The target was an HTH arsR-type domain-containing protein from Sphingomonas.

Target sequence: MELDRAVVAFAALAQATRLRTLQLLVGHDGREVRASDIAAALEVPSNTMSTHLAILNRAGLVKSVRNGREVLYSADPKAVHDLLGFAGETILPSDKRLKTRQ

Starting antibody Fv, with heavy (H:) and light (L:) chains each numbered sequentially and target residues left unprefixed: VH: EVQLQQSGTVLARPGASVKMSCKASGYTSTKYNIHWVKQRPGQGLEWIGTISFVLGYTSYNQKFKGKAKLTAVTSASTAYMEVSSLTNEDSAVYYCTRGRSLDLPEPAYWGQGTSVTVSS VL: DVLMTQTPLSLPVSLGDQASISCRSSQSLVDFDGNTYLEWYLQKPGQSPKLLIYKVSNRDSGVPDRFSGSGSGTDFTLKISRVEAEDLGVYYCFQSLDEKTFGGGTKLEIK

Backbone model:
Amino acid sequence: MELDRAVVAFAALAQATRLRTLQLLVGHDGREVRASDIAAALEVPSNTMSTHLAILNRAGLVKSVRNGREVLYSADPKAVHDLLGFAGETILPSDKRLKTRQ
Amino acid sequence: EVQLQQSGTVLARPGASVKMSCKASGYTSTKYNIHWVKQRPGQGLEWIGTISFVLGYTSYNQKFKGKAKLTAVTSASTAYMEVSSLTNEDSAVYYCTRGRSLDLPEPAYWGQGTSVTVSS
Amino acid sequence: DVLMTQTPLSLPVSLGDQASISCRSSQSLVDFDGNTYLEWYLQKPGQSPKLLIYKVSNRDSGVPDRFSGSGSGTDFTLKISRVEAEDLGVYYCFQSLDEKTFGGGTKLEIK
């Protein structure tokens, strides 16, 4: 993962609602979830939730699929693993790096 | 009319568990979260956690992780809370609550409360 | 966790007086959407809590206009212009931005 991509991804996760959104989606094991169901579960207004999901999607942390009027979202677990691998490889001293490799 | 009907008073011994219920009526229960709130006698209010029917999503106050467990049975429009390893500190009234609307999710409808007494 | 600190803990008043209750949060309650997620509740003796004010200054349905909320960021105030007997009880501020936290409460009581 390049530095510019990592900066965008970390910025996308530096907000409580967006972090909770990713946690919720990861907990659904890659299953697609309606934006309205995410908004209801997290108690976030629909317009605000759509903005958060767009930020996460632009950062490559979630995928979206349009199905008629609905937009469905799922986590991108590879993108999350790539981001954590970047942090472990480049921010930690080499003798303290995480056991899980990129 | 939105109603949250809670289960009755519980008398329990230290070390036991209690499971209390919150039955929702007058609305589509799958659309709304249920919050749980603790109040010890003469004390303030503490948020315990929140459960979503539709996604099974739960969020807990860190203080209550491992102490409280939230579940729901969508077909019964009923949320449950189990409080484990009871001590005197768990003697309280426990409320369930729901937001005013999807746009105003802040707790607005409250159950009557379930009183739990843990005898020492 | 967001800490919510209320003052005073007890507020003795005469009927007809103005009352003012302060609430401070350990961090800003302004969310990404520009809204400030601060609520006020009243719990009368023997009753469940009742929502009075949401998002700093908006009265819930049926709440008298003698109740007003104000503030921004981390510093908030609930005012009651003319205290009536039905206003007695414990007032709680509440933040709904992150992990939902109540203030410690302010008991409004007759002197």

All structures and binding effects here were computed, and would need confirming by experiment.

H:Y57->E was predicted to leave the antibody binding less tightly than the starting design. The tyrosine in CDR-H2 had rested against L24 and L42, two helical leucines of the target, whereas glutamate reached only L24. A carboxylate is costly to shield from water, so placing one beside these hydrophobic residues may have caused the loss. The mutation was dropped.

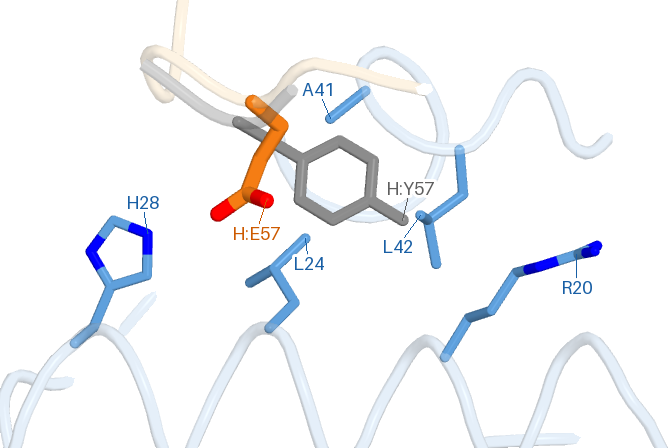
H:Y57->E near R20, L24, H28, A41 and L42, with the old side chain in gray, the new one in orange and target residues in blue. In every panel, a dashed line is a polar contact in that particular model; the text goes by what most predictions agree on, which may be fewer bonds.

The next design, H:L55->W + L:Y37->I, was predicted to bind far more weakly than the start. H:L55 in CDR-H2 had nestled among L24, H28, V33, D37 and A41, while L:Y37 in CDR-L1 only grazed P45. The double mutant could not be placed reliably on the target. Tryptophan may have been too large for the leucine's site, but neither mutation was tested alone, and both were discarded.

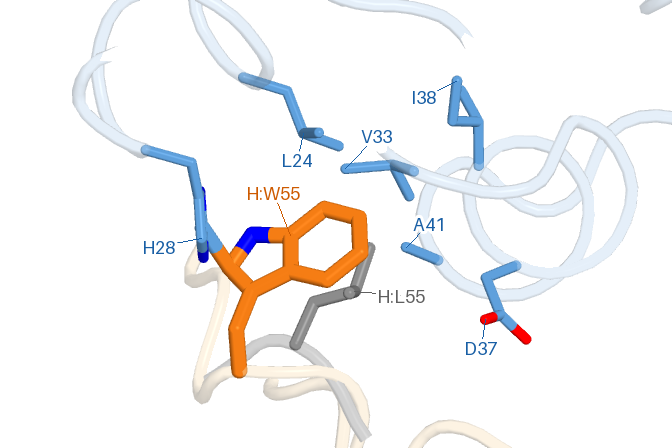
H:L55->W among L24, H28, V33, D37, I38 and A41.

The L:E99->L variant gained predicted affinity. The glutamate in CDR-L3 had lain at the edge of contact with R20, forming no salt bridge, and leucine packed against that residue. Arginine has a hydrocarbon stretch beneath its charged tip, which may have suited a nonpolar neighbor better than an unpaired acid. This became the best design so far.

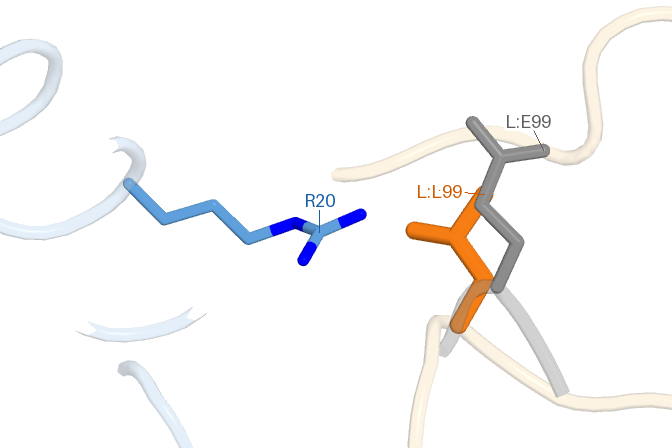
L:E99->L beside R20.

On that background, H:H35->Y was expected to bind less avidly. The histidine in CDR-H1 had formed a hydrogen bond to E43, in a target loop. Tyrosine also made this bond and added packing against E43, so the contacts alone did not explain the decline. Its longer side chain may have required a less comfortable geometry. Histidine was retained.

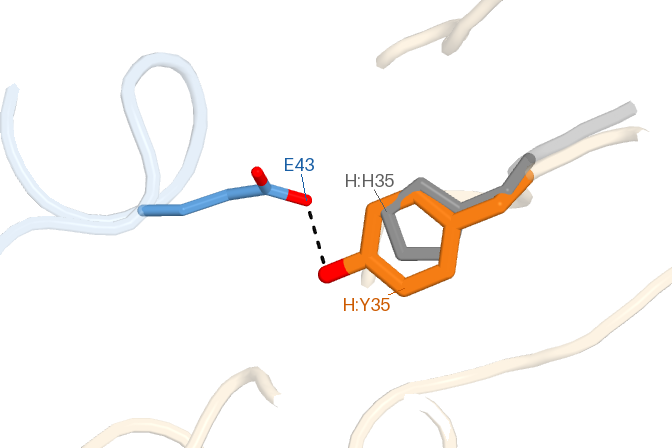
H:H35->Y beside E43.

Modelled binding was greatly reduced by H:N33->R. This CDR-H1 asparagine had lain against E43 and hydrogen-bonded both to it and to the backbone of A40 and A41. With arginine, no dependable binding arrangement emerged. A positive charge near a glutamate can look attractive, but the long side chain probably could not reproduce the close bonds of a compact amide. Asparagine stayed.

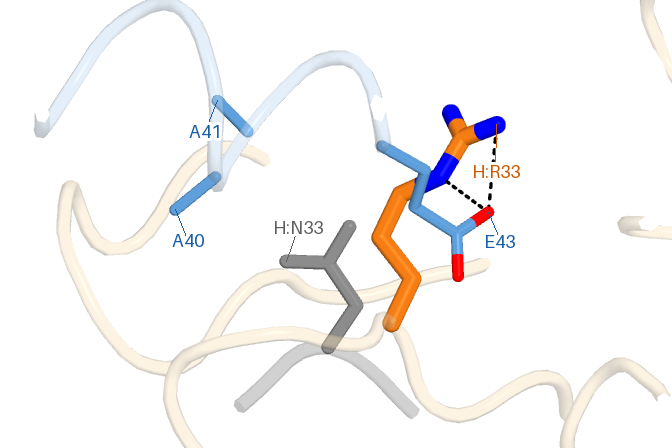
H:N33->R near A40, A41 and E43.

H:Y57->S was predicted to be neutral. Serine gave up the tyrosine's packing against L24 and L42 and only brushed L24 and A41. The aromatic ring thus appeared dispensable, which suggested that the earlier glutamate had suffered from its charge more than from lost packing. With no gain, the best design so far kept its tyrosine.

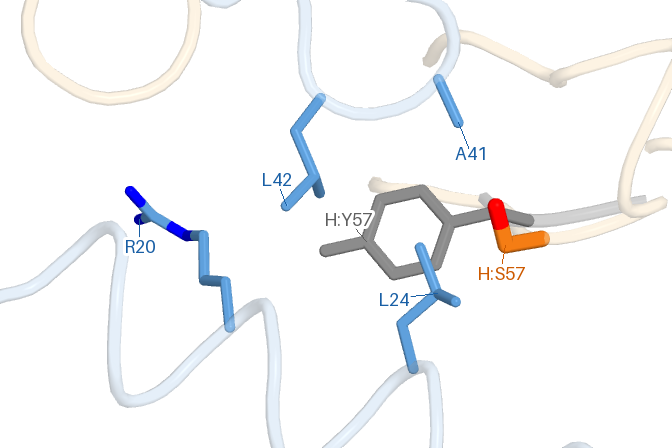
H:Y57->S near R20, L24, A41 and L42.

H:H35->F left the modelled antibody binding much less tightly, and the mutation was dropped. The histidine's hydrogen bond to E43 was impossible for phenylalanine, and the position of the antibody became uncertain. Tyrosine, which differs only by a hydroxyl, had kept the bond and lost less. The pair suggested that E43 needed a hydrogen-bond donor here, with histidine the best fit of the three.

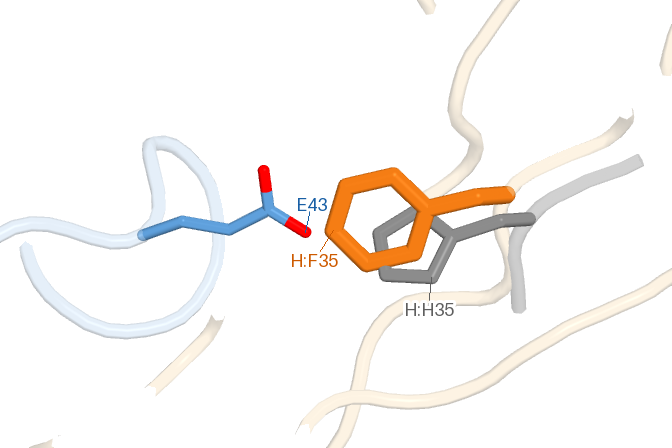
H:H35->F beside E43.

H:S52->N + L:D33->L was predicted to be indistinguishable from the best design so far. Asparagine in CDR-H2 lay against A41 as serine had, and leucine in CDR-L1 lay against T48 as aspartate had. H:Y57 also picked up a contact with A41. Both positions seemed to accept another side chain that preserved the packing, although opposing effects could have cancelled. Neither mutation was carried forward.

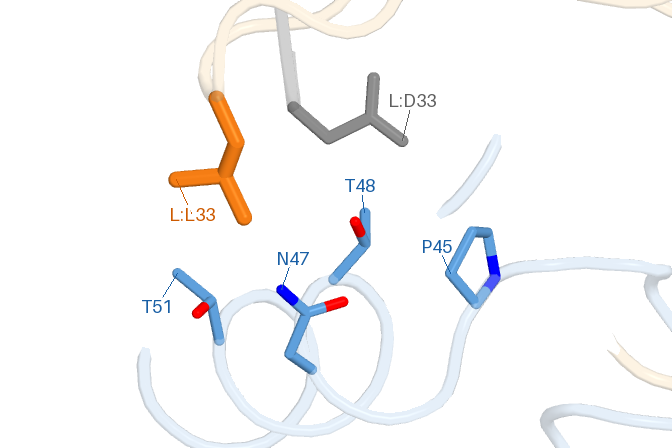
L:D33->L near P45, N47, T48 and T51.

The L:D98->Y variant lost predicted affinity. The aspartate in CDR-L3 had formed a salt bridge with R20, and tyrosine exchanged this for packing against A16. Contact with a small alanine apparently did not repay the loss of the charge pair, so the aspartate was kept.

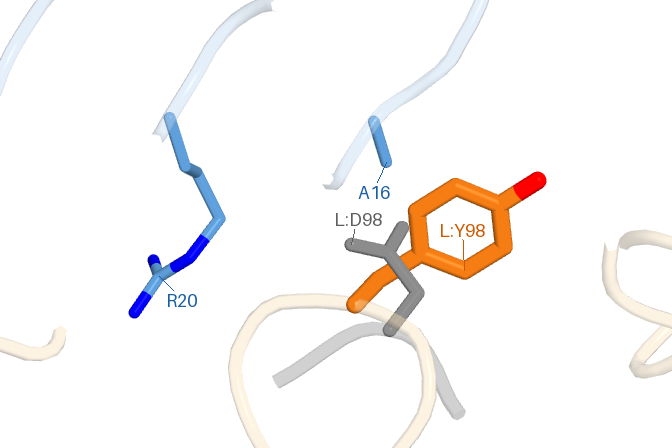
L:D98->Y near A16 and R20.

L:D31->Y was predicted to bind more avidly than the best design so far. Before the mutation, the CDR-L1 aspartate had made only glancing contact with Q15. Tyrosine formed hydrogen bonds to T17 and H52, both in target helices. Its rigid ring probably carried the hydroxyl to partners beyond the reach of aspartate. The mutation joined L:E99->L in the new best design.

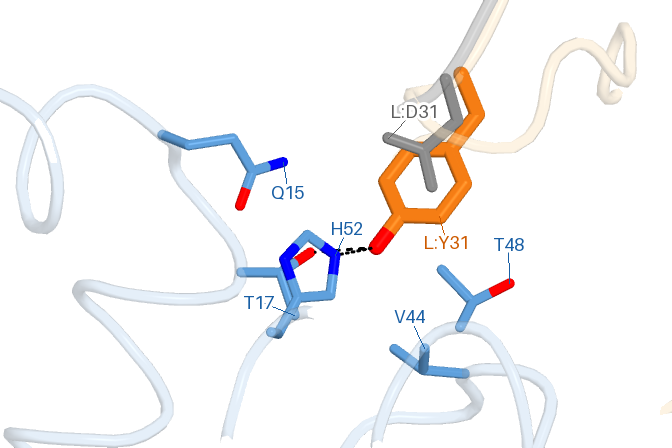
L:D31->Y near Q15, T17, V44, T48 and H52.

With L:Y31->L, computed binding fell sharply. Leucine could make neither of the tyrosine's hydrogen bonds to T17 and H52, and no convincing complex was obtained. Hydrophobic bulk alone seemed a poor match for this polar site, where even the original aspartate had allowed a defined interface. Tyrosine remained.

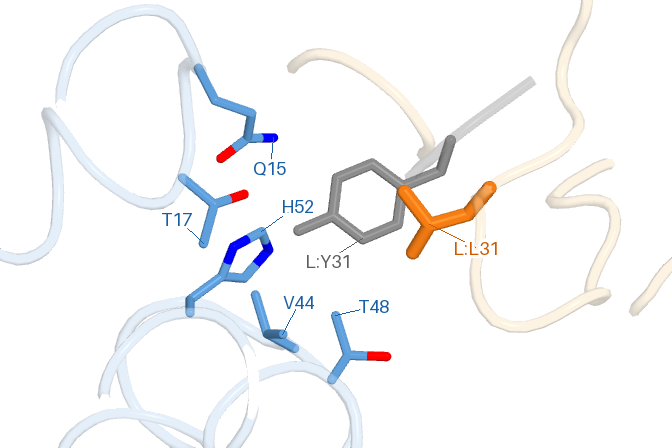
L:Y31->L near Q15, T17, V44, T48 and H52.

L:L99->W was predicted to be a setback. In the best design so far, the leucine now touched R20 only lightly, and tryptophan did the same. The contacts offered no explanation, although the large indole may have been harder to accommodate within CDR-L3. Leucine was retained.

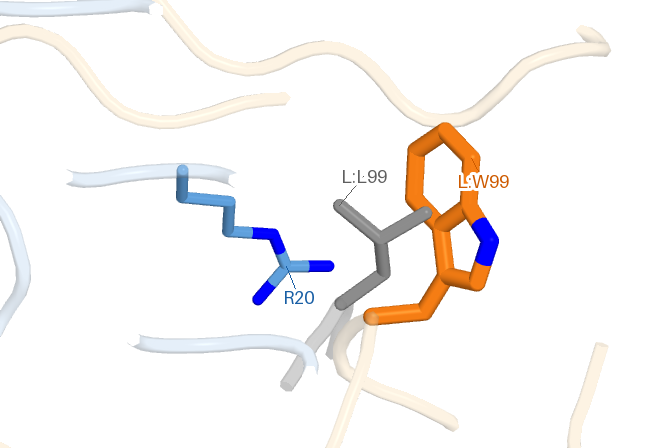
L:L99->W beside R20.

L:Y37->F was expected to leave the antibody binding about as tightly as before. Removing the hydroxyl ended a marginal contact with P45, and phenylalanine found no consistent partner on the target. The hydroxyl therefore seemed to contribute little. This did not settle the role of isoleucine in the earlier double mutant, since that change had also removed the ring. The mutation was not adopted.

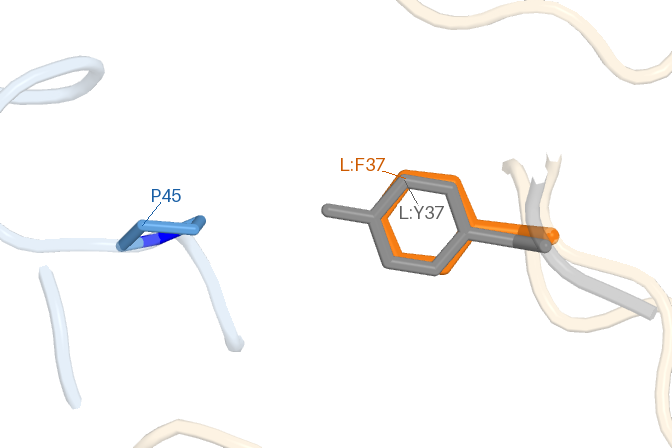
L:Y37->F beside P45.

H:T30->D + L:D98->E was predicted to bind more tightly than the best design so far. Neither threonine nor aspartate at H:30, in CDR-H1, made lasting contact with the target, and glutamate at L:98 preserved the salt bridge with R20. The new contacts came from the unmutated H:K31, which hydrogen-bonded to S36 and packed against A40. The longer acid may have let the antibody settle differently, or the new aspartate may have repositioned the neighboring lysine. Neither mutation could be credited alone, and both were carried forward.

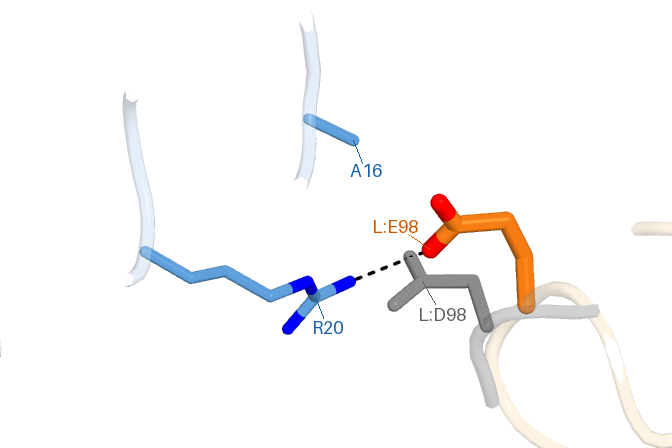
L:D98->E near A16 and R20.

The L:D33->S variant suffered a large loss of predicted affinity and was discarded. Aspartate had packed against T48, whereas the serine variant had no well-defined position on the target. Leucine had been tolerated here in an earlier double mutant, so the negative charge did not appear essential. Serine may have been too small to maintain the contact or support the shape of CDR-L1.

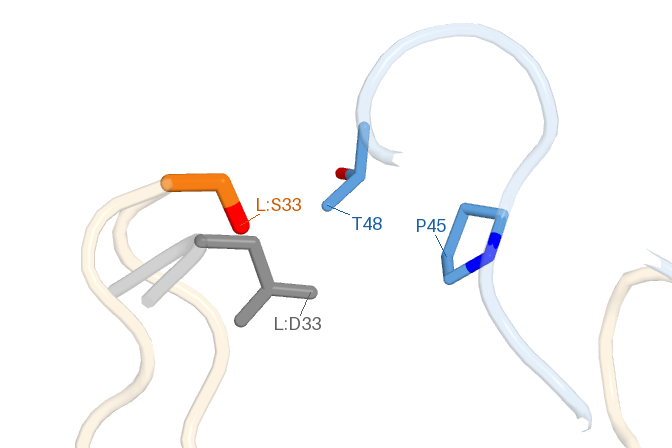
L:D33->S near P45 and T48.

H:K31->D was expected to bind far less avidly than the best design so far. Besides its contacts with S36 and A40, this CDR-H1 lysine had formed a salt bridge with D37. Aspartate lost these interactions and put a negative charge close to D37, probably turning attraction into repulsion. The hydrogen bond from H:N33 to E43 also disappeared, and a new contact between H:L102 and A40 did not make up the difference. Lysine was kept.

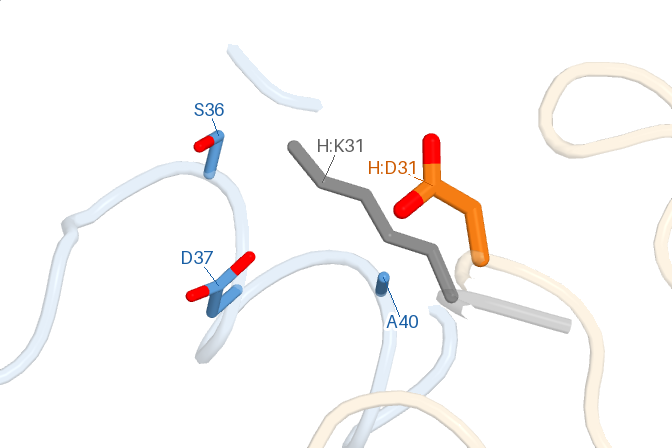
H:K31->D near S36, D37 and A40.

The best design overall carried H:T30->D + L:D31->Y + L:D98->E + L:E99->L. It was predicted to bind far better than the start, with moderate confidence in the modelled interface.

Final sequences: VH: EVQLQQSGTVLARPGASVKMSCKASGYTSDKYNIHWVKQRPGQGLEWIGTISFVLGYTSYNQKFKGKAKLTAVTSASTAYMEVSSLTNEDSAVYYCTRGRSLDLPEPAYWGQGTSVTVSS VL: DVLMTQTPLSLPVSLGDQASISCRSSQSLVYFDGNTYLEWYLQKPGQSPKLLIYKVSNRDSGVPDRFSGSGSGTDFTLKISRVEAEDLGVYYCFQSLELKTFGGGTKLEIK

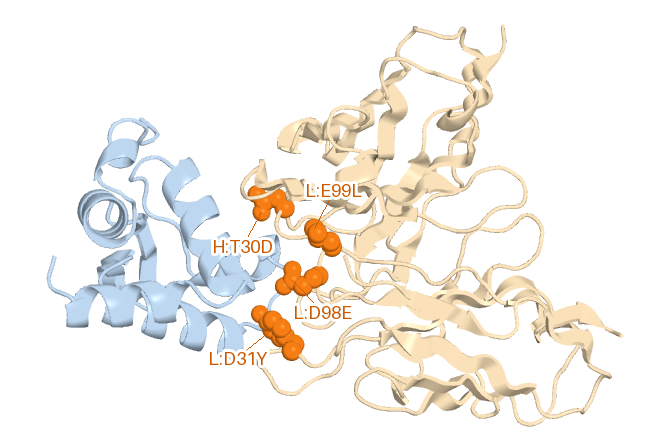
The final complex, with the target in pale blue, the antibody in pale orange and side chains that differ from the start as orange spheres.

For this target, the predictions favored closely fitted polar partners around E43: a compact amide at H:33 that also bonded to the backbone of A40 and A41, and a histidine donor at H:35. They favored complementary charges on either side, with lysine at H:31 facing D37 and an acid at L:98 facing R20. At L:31, they preferred tyrosine, whose hydroxyl reached T17 and H52. A salt bridge from L:K100 to E43 and packing by H:P105 and L:F32 also persisted, although these positions were never varied.

Elsewhere, the predictions favored side chains of moderate size: leucine at H:55 in the patch around L24 and A41, leucine at L:99 beside R20, and a residue large enough to meet T48 at L:33. H:Y57 and the hydroxyl of L:Y37 appeared less important. The changes to avoid were an acid at H:31 or H:57, the loss of hydrogen bonding at H:35 or L:31, the loss of the acid at L:98, serine at L:33, and larger side chains at H:33, H:35, L:99 and possibly H:55.